The target is an MbtH-like domain-containing protein from Streptomyces: MKCSARLTNSFAGEWELYVVTDGTSLDWPEHSFERTAPVPTLQERADALALLGYSVADEVAWEWQEIPSGVMDRVELLASVNVQPMGGAA

The starting binder is a nanobody, numbered sequentially along its chain: QVQLQESGGGLVQAGGSLRLSCAASGRTSSIRFIGWFRQAPGKEREFVAAVRLSDGSTYYADSVKGRFTISRDNAKNTVFLQMNSLKPEDTAVYYCAGRKGKYFTALEELYGYWGKGTQVTVSS

Predicted complex (target, then binder):
């Protein structure tokens, strides 16, 4: 089962990361960086994902896209990456 | 579990007004935002307005600012959308949606509770 992490600077401009699981968004873990800038670094995203119980697959880059919004005076962005639950012994 | 029920839709002439209601029941303390989305035939559903239930902060899509007002009752069980200066472009099914997350977003995928929708038709 494939999980996707998403990072967005949603309608309020603050950066938020969430993990899309196979349930509804009621079950999706979320983390706010509580700032509008700068964009969370790769390490900050990884740390937030670890707090949520997930890790990024090796060699997978975040994919960025512009998203439609109701706010015309800034660019709203969404980034995605495949993730997996943390678990099991290495 | 939260149930959301819209009411107040109907047919109105351009320039007119309607007030939509969204009644929330169940474990309503688990939601932090109630918002309105709308979908015209053949178009993607779009954000209209939302209110944070804790402090009454409001958020609007640019297309409705100055014409629509979202509010809540004192018990935070009902949210209203006052729609003034209605245009034919406002014709859509209007959905009430609830969000559990701490921060505002217009992304519909982050709203976990949805009503069945109410039709608003604005004739010219």
């Amino acid at each position: 089962m494939k999980c996707s992490a998403r990072l967005t600077n949603s309608f309020a401009g603050e950066w938020e990361l969430y993990v899309v699981t196979d349930g509804t968004s009621l079950d999706w873990p979320e983390h706010s960086f509580e700032r509008t800038a700068p964009v969370p670094t790769l390490q900050e995203r990884a740390d937030a994902l670890a707090l949520l119980g997930y890790s990024v697959a090796d060699e997978v880059a975040w994919e960025w896209q512009e998203i439609p919004s109701g706010v015309m005076d800034r660019v709203e962005l969404l980034a995605s990456v495949n993730v997996q639950p943390m678990g099991g012994a290495a | 579990q939260v149930q959301l029920q819209e009411s107040g839709g109907g047919l109105v002439q351009a320039g007119g007004s309607l007030r939509l209601s969204c009644a929330a029941s169940g474990r309503t303390s688990s939601i932090r935002f109630i918002g309105w989305f709308r979908q015209a035939p053949g178009k993607e559903r779009e954000f209209v307005a939302a209110v944070r239930l804790s402090d009454g902060s409001t958020y609007y899509a640019d297309s409705v600012k100055g014409r629509f007002t979202i509010s809540r009752d004192n018990a935070k069980n009902t949210v209203f959308l006052q729609m003034n200066s209605l245009k034919p472009e406002d014709t859509a099914v209007y959905y009430c949606a609830g969000r559990k997350g701490k921060y505002f977003t217009a992304l519909e995928e982050l709203y976990g509770y949805w009503g069945k929708g109410t039709q608003v038709t604005v004739s010219s």

Every structure and binding effect described here is predicted by computation, not measured.

## Candidate 1: F104I

F104I, in the binder's CDR3, scores above the starting design and becomes the template, the design on which further mutations are made. Like phenylalanine, isoleucine packs against target F11, and it adds a backbone-to-backbone hydrogen bond with that residue. Binder Y103 also gains a hydrogen bond to target E14, while binder R99 loses its salt bridge to target E30. A slight reseating of the loop may explain the net gain.

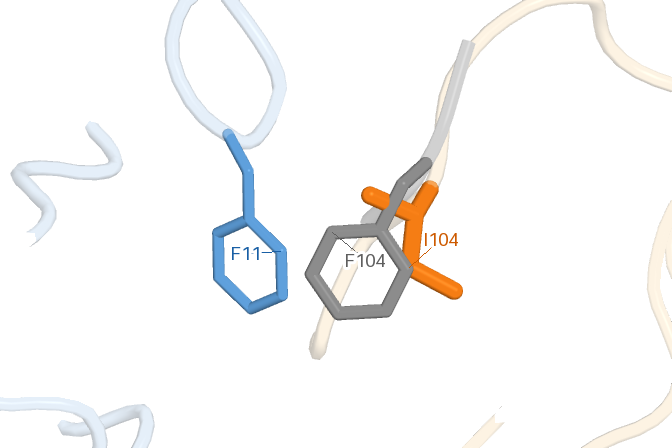
F104I beside target F11, with the old binder laid onto the new pose, the old side chain gray, the new one orange and the target blue. Dashes in these pictures mark polar contacts in a single prediction; some don't hold up in repeat predictions, and the text doesn't count them.

## Candidate 2: I104F + L107I + E108Q

I104F + L107I + E108Q is far inferior by the score, and the template stays. In the template, I104 lies against target F11 and L107 against target I67 and L78, while E108 has no consistent partner. The candidate has no reliable docked structure, so none of these CDR3 mutations can be singled out.

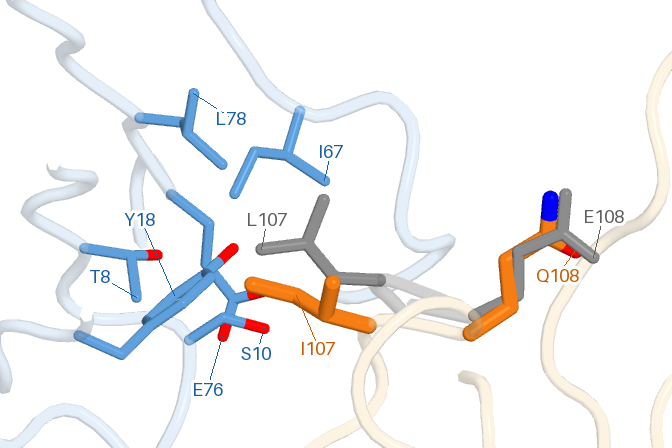
L107I and E108Q with target T8, S10, Y18, I67, E76 and L78.

## Candidate 3: F33V + I104F + L107I

F33V + I104F + L107I is a far better predicted binder and becomes the template. The restored F104 keeps both the packing and the backbone bond with target F11. I107 retains target I67 and trades L78 for T8 and E76, so its branched side chain may suit this strand surface. Elsewhere, binder Y59 meets target V71, and binder K100 bonds to the backbone of target L26.

Position 33, in CDR1, makes no lasting contact as either residue. Because candidate 2 shares the other two mutations, the contrast points to F33V helping indirectly, E108Q doing harm, or both.

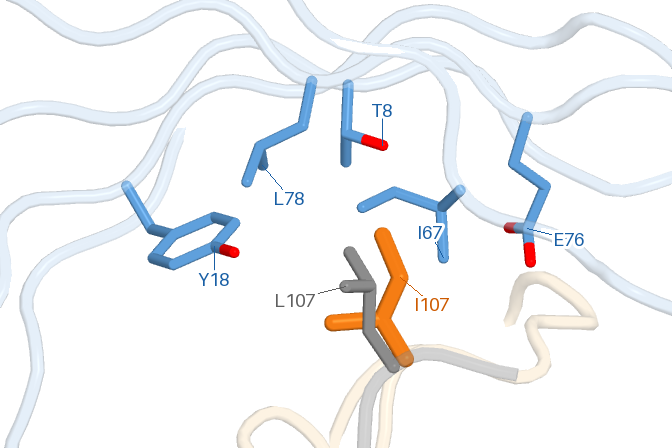
L107I among target T8, Y18, I67, E76 and L78.

## Candidate 4: R32K + K102P + F104S

R32K + K102P + F104S scores far below the template and is dropped. No dependable pose emerges. Binder R32 has no regular partner, but proline cannot replace the salt bridge from K102 to target E34, and serine offers target F11 little nonpolar surface. Either loss could matter.

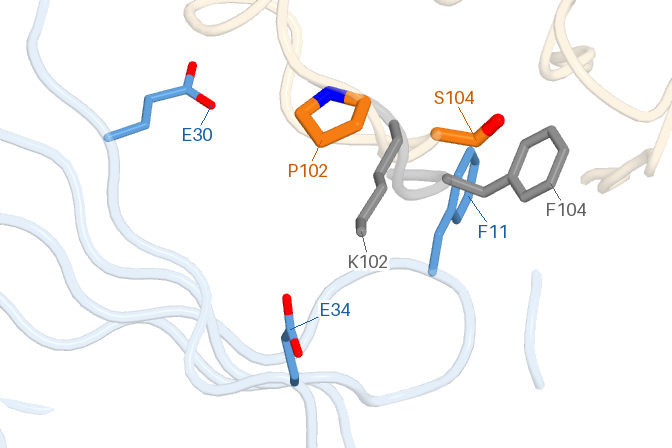
F104S and K102P with target F11, E30 and E34.

## Candidate 5: G112D

G112D is predicted to destabilize the complex greatly and is set aside. The template's G112, in CDR3, forms a backbone hydrogen bond to target S25, whereas the candidate cannot be placed with confidence. Aspartate may crowd this close approach or disfavor a backbone shape that glycine adopts easily.

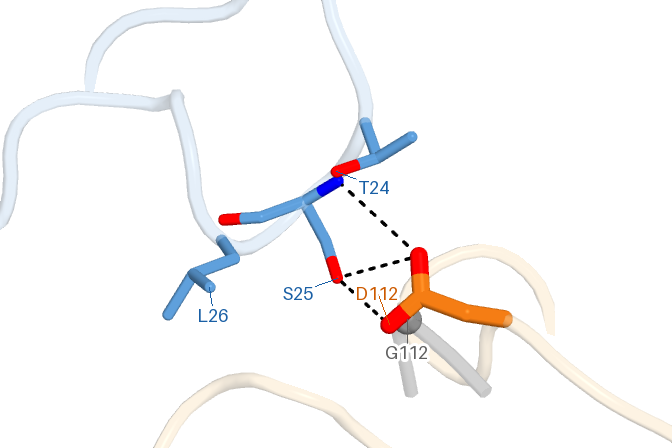
G112D next to target T24, S25 and L26.

## Candidate 6: R32K

R32K alone scores about level with the template, which is retained. Neither side chain at this CDR1 position holds a contact with the target, and the positive charge is preserved. Candidate 4's decline therefore probably comes from its CDR3 mutations.

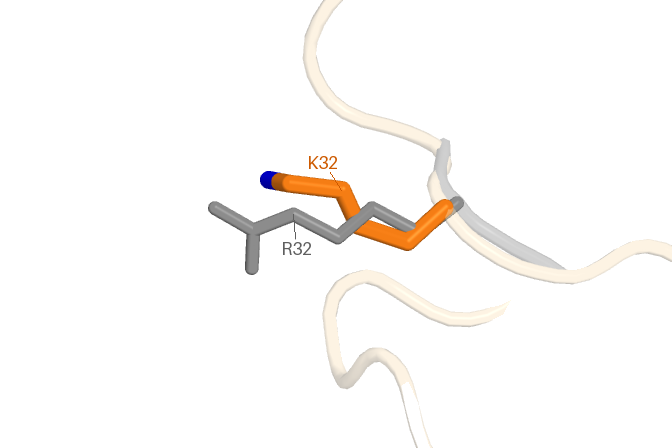
R32K, with no target residue close enough to be drawn.

## Candidate 7: G101L + A106K + Y113F

G101L + A106K + Y113F is computed to be highly unfavorable and is discarded. In the template, A106 nestles against target F11 and S69 and bonds through its backbone to target E76. Binder Y113 rests on target L26, and G101 has no stable contact. A long, charged lysine may fit poorly in alanine's place, but with three mutations and no trustworthy pose, the cause is open.

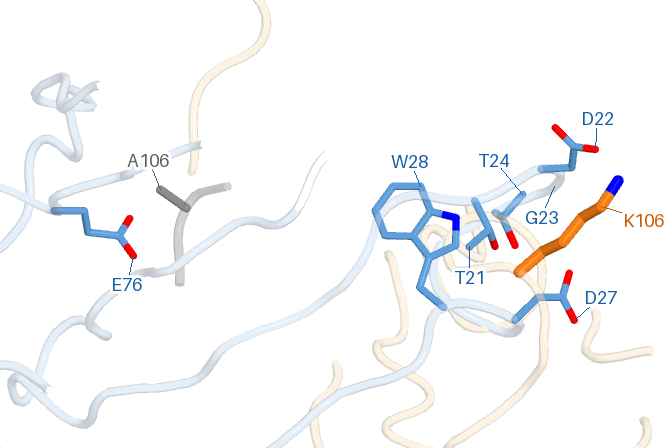
A106K with target T21 to T24, D27, W28 and E76, the candidate laid onto the template's pose.

## Candidate 8: R99H + G101E + A106Y

R99H + G101E + A106Y is a much poorer predicted binder, leaving the template unchanged. Its placement is uncertain. Histidine, shorter and mostly neutral, is unlikely to preserve the salt bridge from R99 to target E16. Glutamate brings negative charge toward an acidic surface, and tyrosine adds bulk where alanine meets target F11 and S69. Their individual effects cannot be separated.

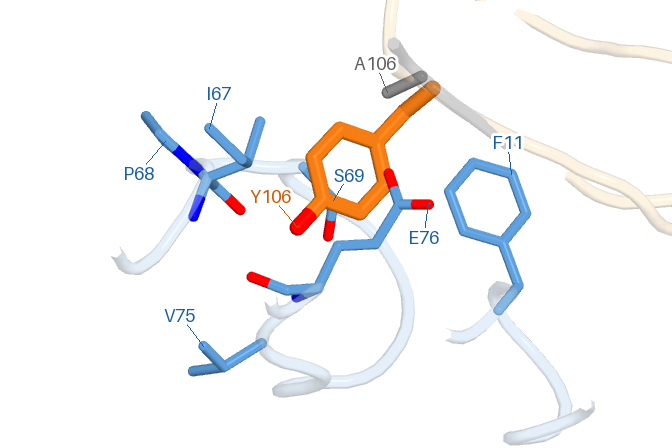
A106Y with target F11, I67, P68, S69, V75 and E76, the candidate laid onto the template's pose.

## Candidate 9: A106L

A106L is inferior by the score and is not kept. Leucine preserves alanine's packing on target F11 and S69 and its backbone bond to E76, and binder Y59 even gains contacts with target D73 and R74. The contacts do not explain the decline. A preference for a small residue at 106 would fit this result and those with lysine and tyrosine.

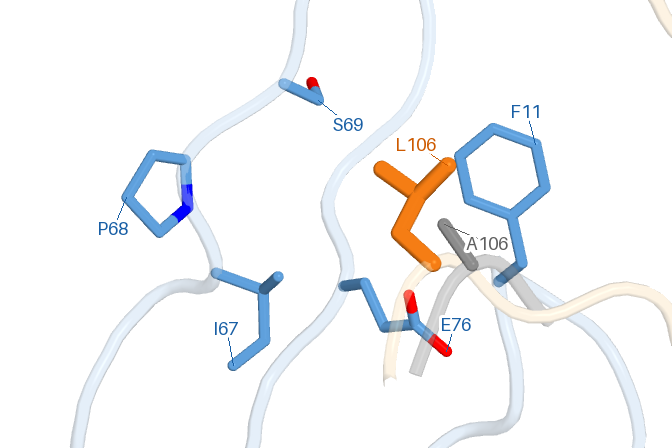
A106L with target F11, I67, P68, S69 and E76.

## Candidate 10: I31L + V33F + Y103I

I31L + V33F + Y103I scores well below the template, which stands. The model finds no convincing arrangement of the pair. Binder Y103 lies across target S10, E14 and S32 and hydrogen-bonds to S32, while isoleucine has neither the ring nor the hydroxyl for that role. The two CDR1 positions lack steady target contacts, though restoring F33 could contribute indirectly.

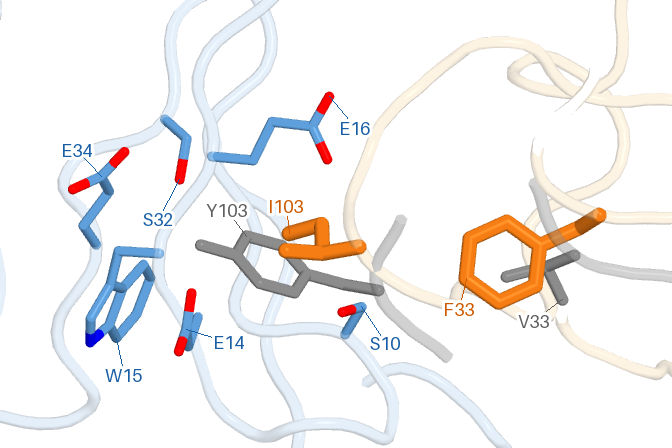
Y103I and V33F with target S10, E14, W15, E16, S32 and E34.

## Candidate 11: F104L

F104L is computed to be strongly unfavorable and is not carried forward. The template's F104 packs on target F11 and pairs with its backbone, but leucine yields no reliable pose. Since isoleucine is favorable here in the starting design, hydrophobicity alone seems insufficient. Side-chain shape and the surrounding sequence probably both count.

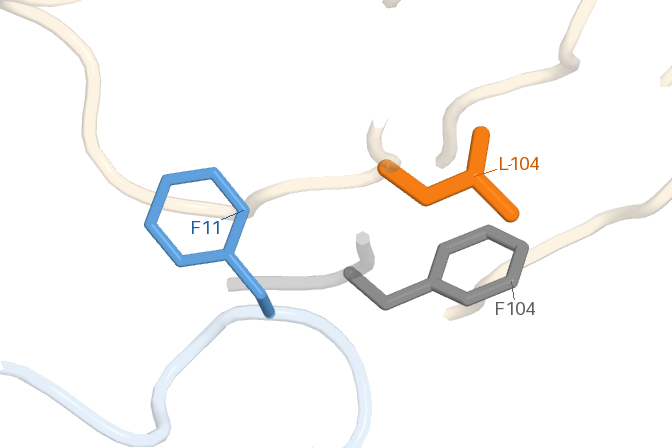
F104L beside target F11.

## Candidate 12: F104N

With F104N the candidate is far inferior by the score, and phenylalanine stays. Again the docking is unresolved. A small polar amide is plausibly a poor partner for the ring of target F11, even though asparagine could in principle make the same backbone bond.

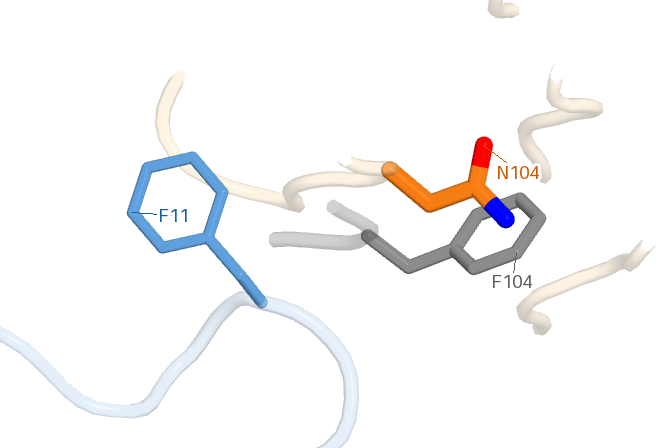
F104N beside target F11.

## Candidate 13: G101P + F104G + Y113G

G101P + F104G + Y113G is predicted to destabilize the complex severely and is dropped. The glycines strip away the rings that cover target F11 and L26, and proline restricts the CDR3 backbone at 101. Any of these could account for the lack of a credible pose.

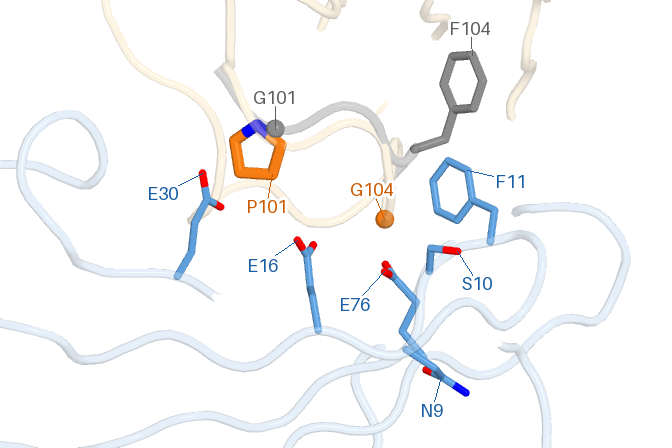
F104G and G101P with target N9, S10, F11, E16, E30 and E76, the candidate laid onto the template's pose.

## Candidate 14: K100Q

K100Q scores far below the template, so lysine is retained. In CDR3, K100 hydrogen-bonds to the backbone of target S25, L26 and W28, forms a salt bridge with E30 and packs on L26. Glutamine keeps only the packing, and binder Y59 also loses contact with target F11. The site appears to need lysine's reach and charged tip, which can serve several oxygen atoms at once.

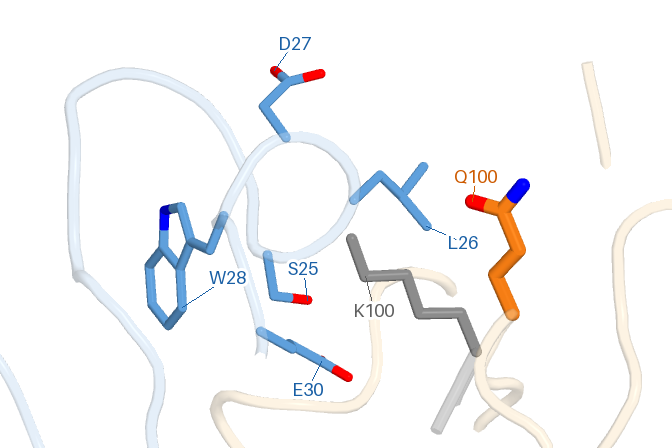
K100Q with target S25, L26, D27, W28 and E30.

## Candidate 15: L110I

L110I is essentially neutral by the score, and the template keeps leucine. Both isomers at this CDR3 position pack on target Y18 and make a backbone bond to target S25, suggesting some latitude in shape. Binder R99 gains a salt bridge to target E30 without a clear benefit.

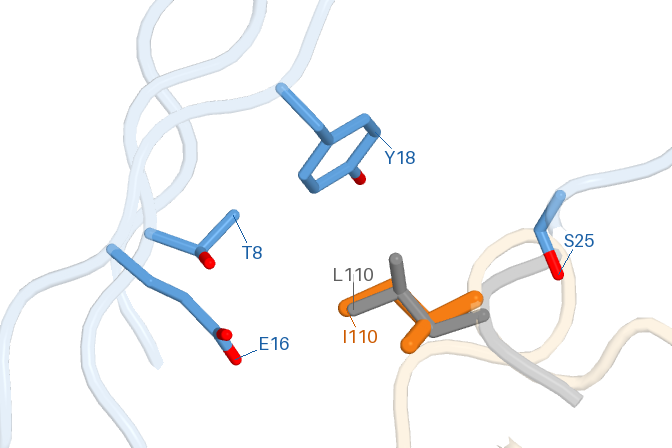
L110I with target T8, E16, Y18 and S25.

## Candidate 16: G112Y

G112Y makes a far poorer predicted binder and is not adopted. Tyrosine packs against target T24 and L26, but the backbone bond from 112 to target S25 disappears, as do those from binder L110 to S25 and from binder F104 to target F11. Together with G112D, this suggests that a side chain here disturbs the seating of CDR3.

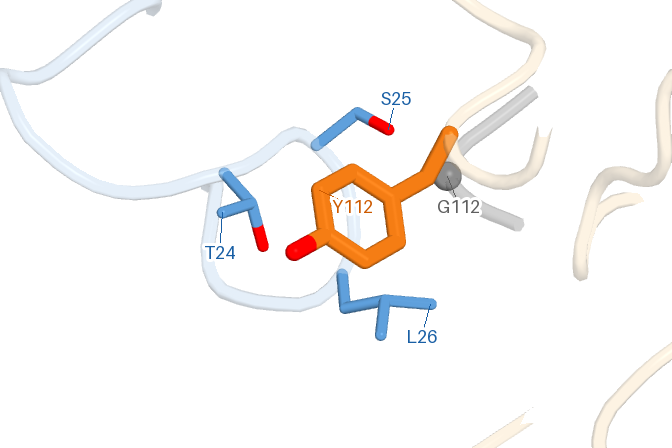
G112Y with target T24, S25 and L26.

## What the predictions favor

The best design is candidate 3, which differs from the start by F33V + L107I. It scores far above the starting design, and its predicted interface is moderately confident.

Its sequence is: QVQLQESGGGLVQAGGSLRLSCAASGRTSSIRVIGWFRQAPGKEREFVAAVRLSDGSTYYADSVKGRFTISRDNAKNTVFLQMNSLKPEDTAVYYCAGRKGKYFTAIEELYGYWGKGTQVTVSS

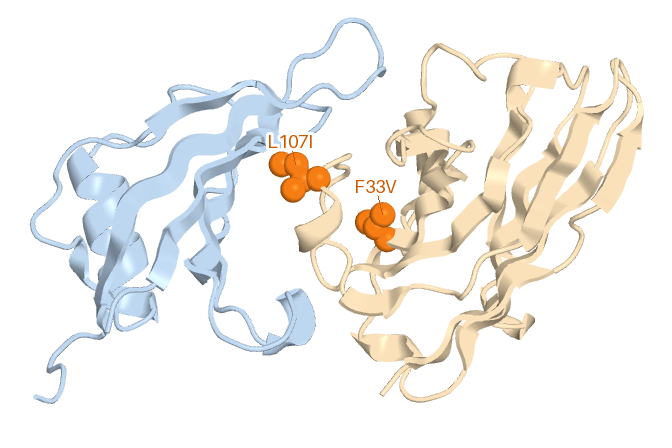
The final complex, with the target pale blue, the binder pale orange and the side chains that differ from the start as orange spheres.

The predictions favor a nonpolar cradle around target F11, built from binder F47, Y59, F104 and A106. In this design, 104 does best as phenylalanine and 106 as small alanine. Nearby, binder I107 covers target T8, I67 and E76, and binder D62 bonds to the backbone of target G70 and M72.

The target's acidic residues are met by positive side chains: binder R99 pairs with E16, K100 with E30 and K102 with E34. Only K100 is tested alone, and the evidence for it is strong. Binder Y103 adds a ring and a hydroxyl at target S32, and binder E109 pairs with target R6.

Around target S25, the predictions favor close backbone hydrogen bonding from binder E109, L110 and G112, flanked by leucine or isoleucine at 110 on target Y18 and by binder Y113 on target L26. They argue against replacing glycine at 112, neutralizing K100, enlarging A106, or putting leucine or a small polar residue at 104.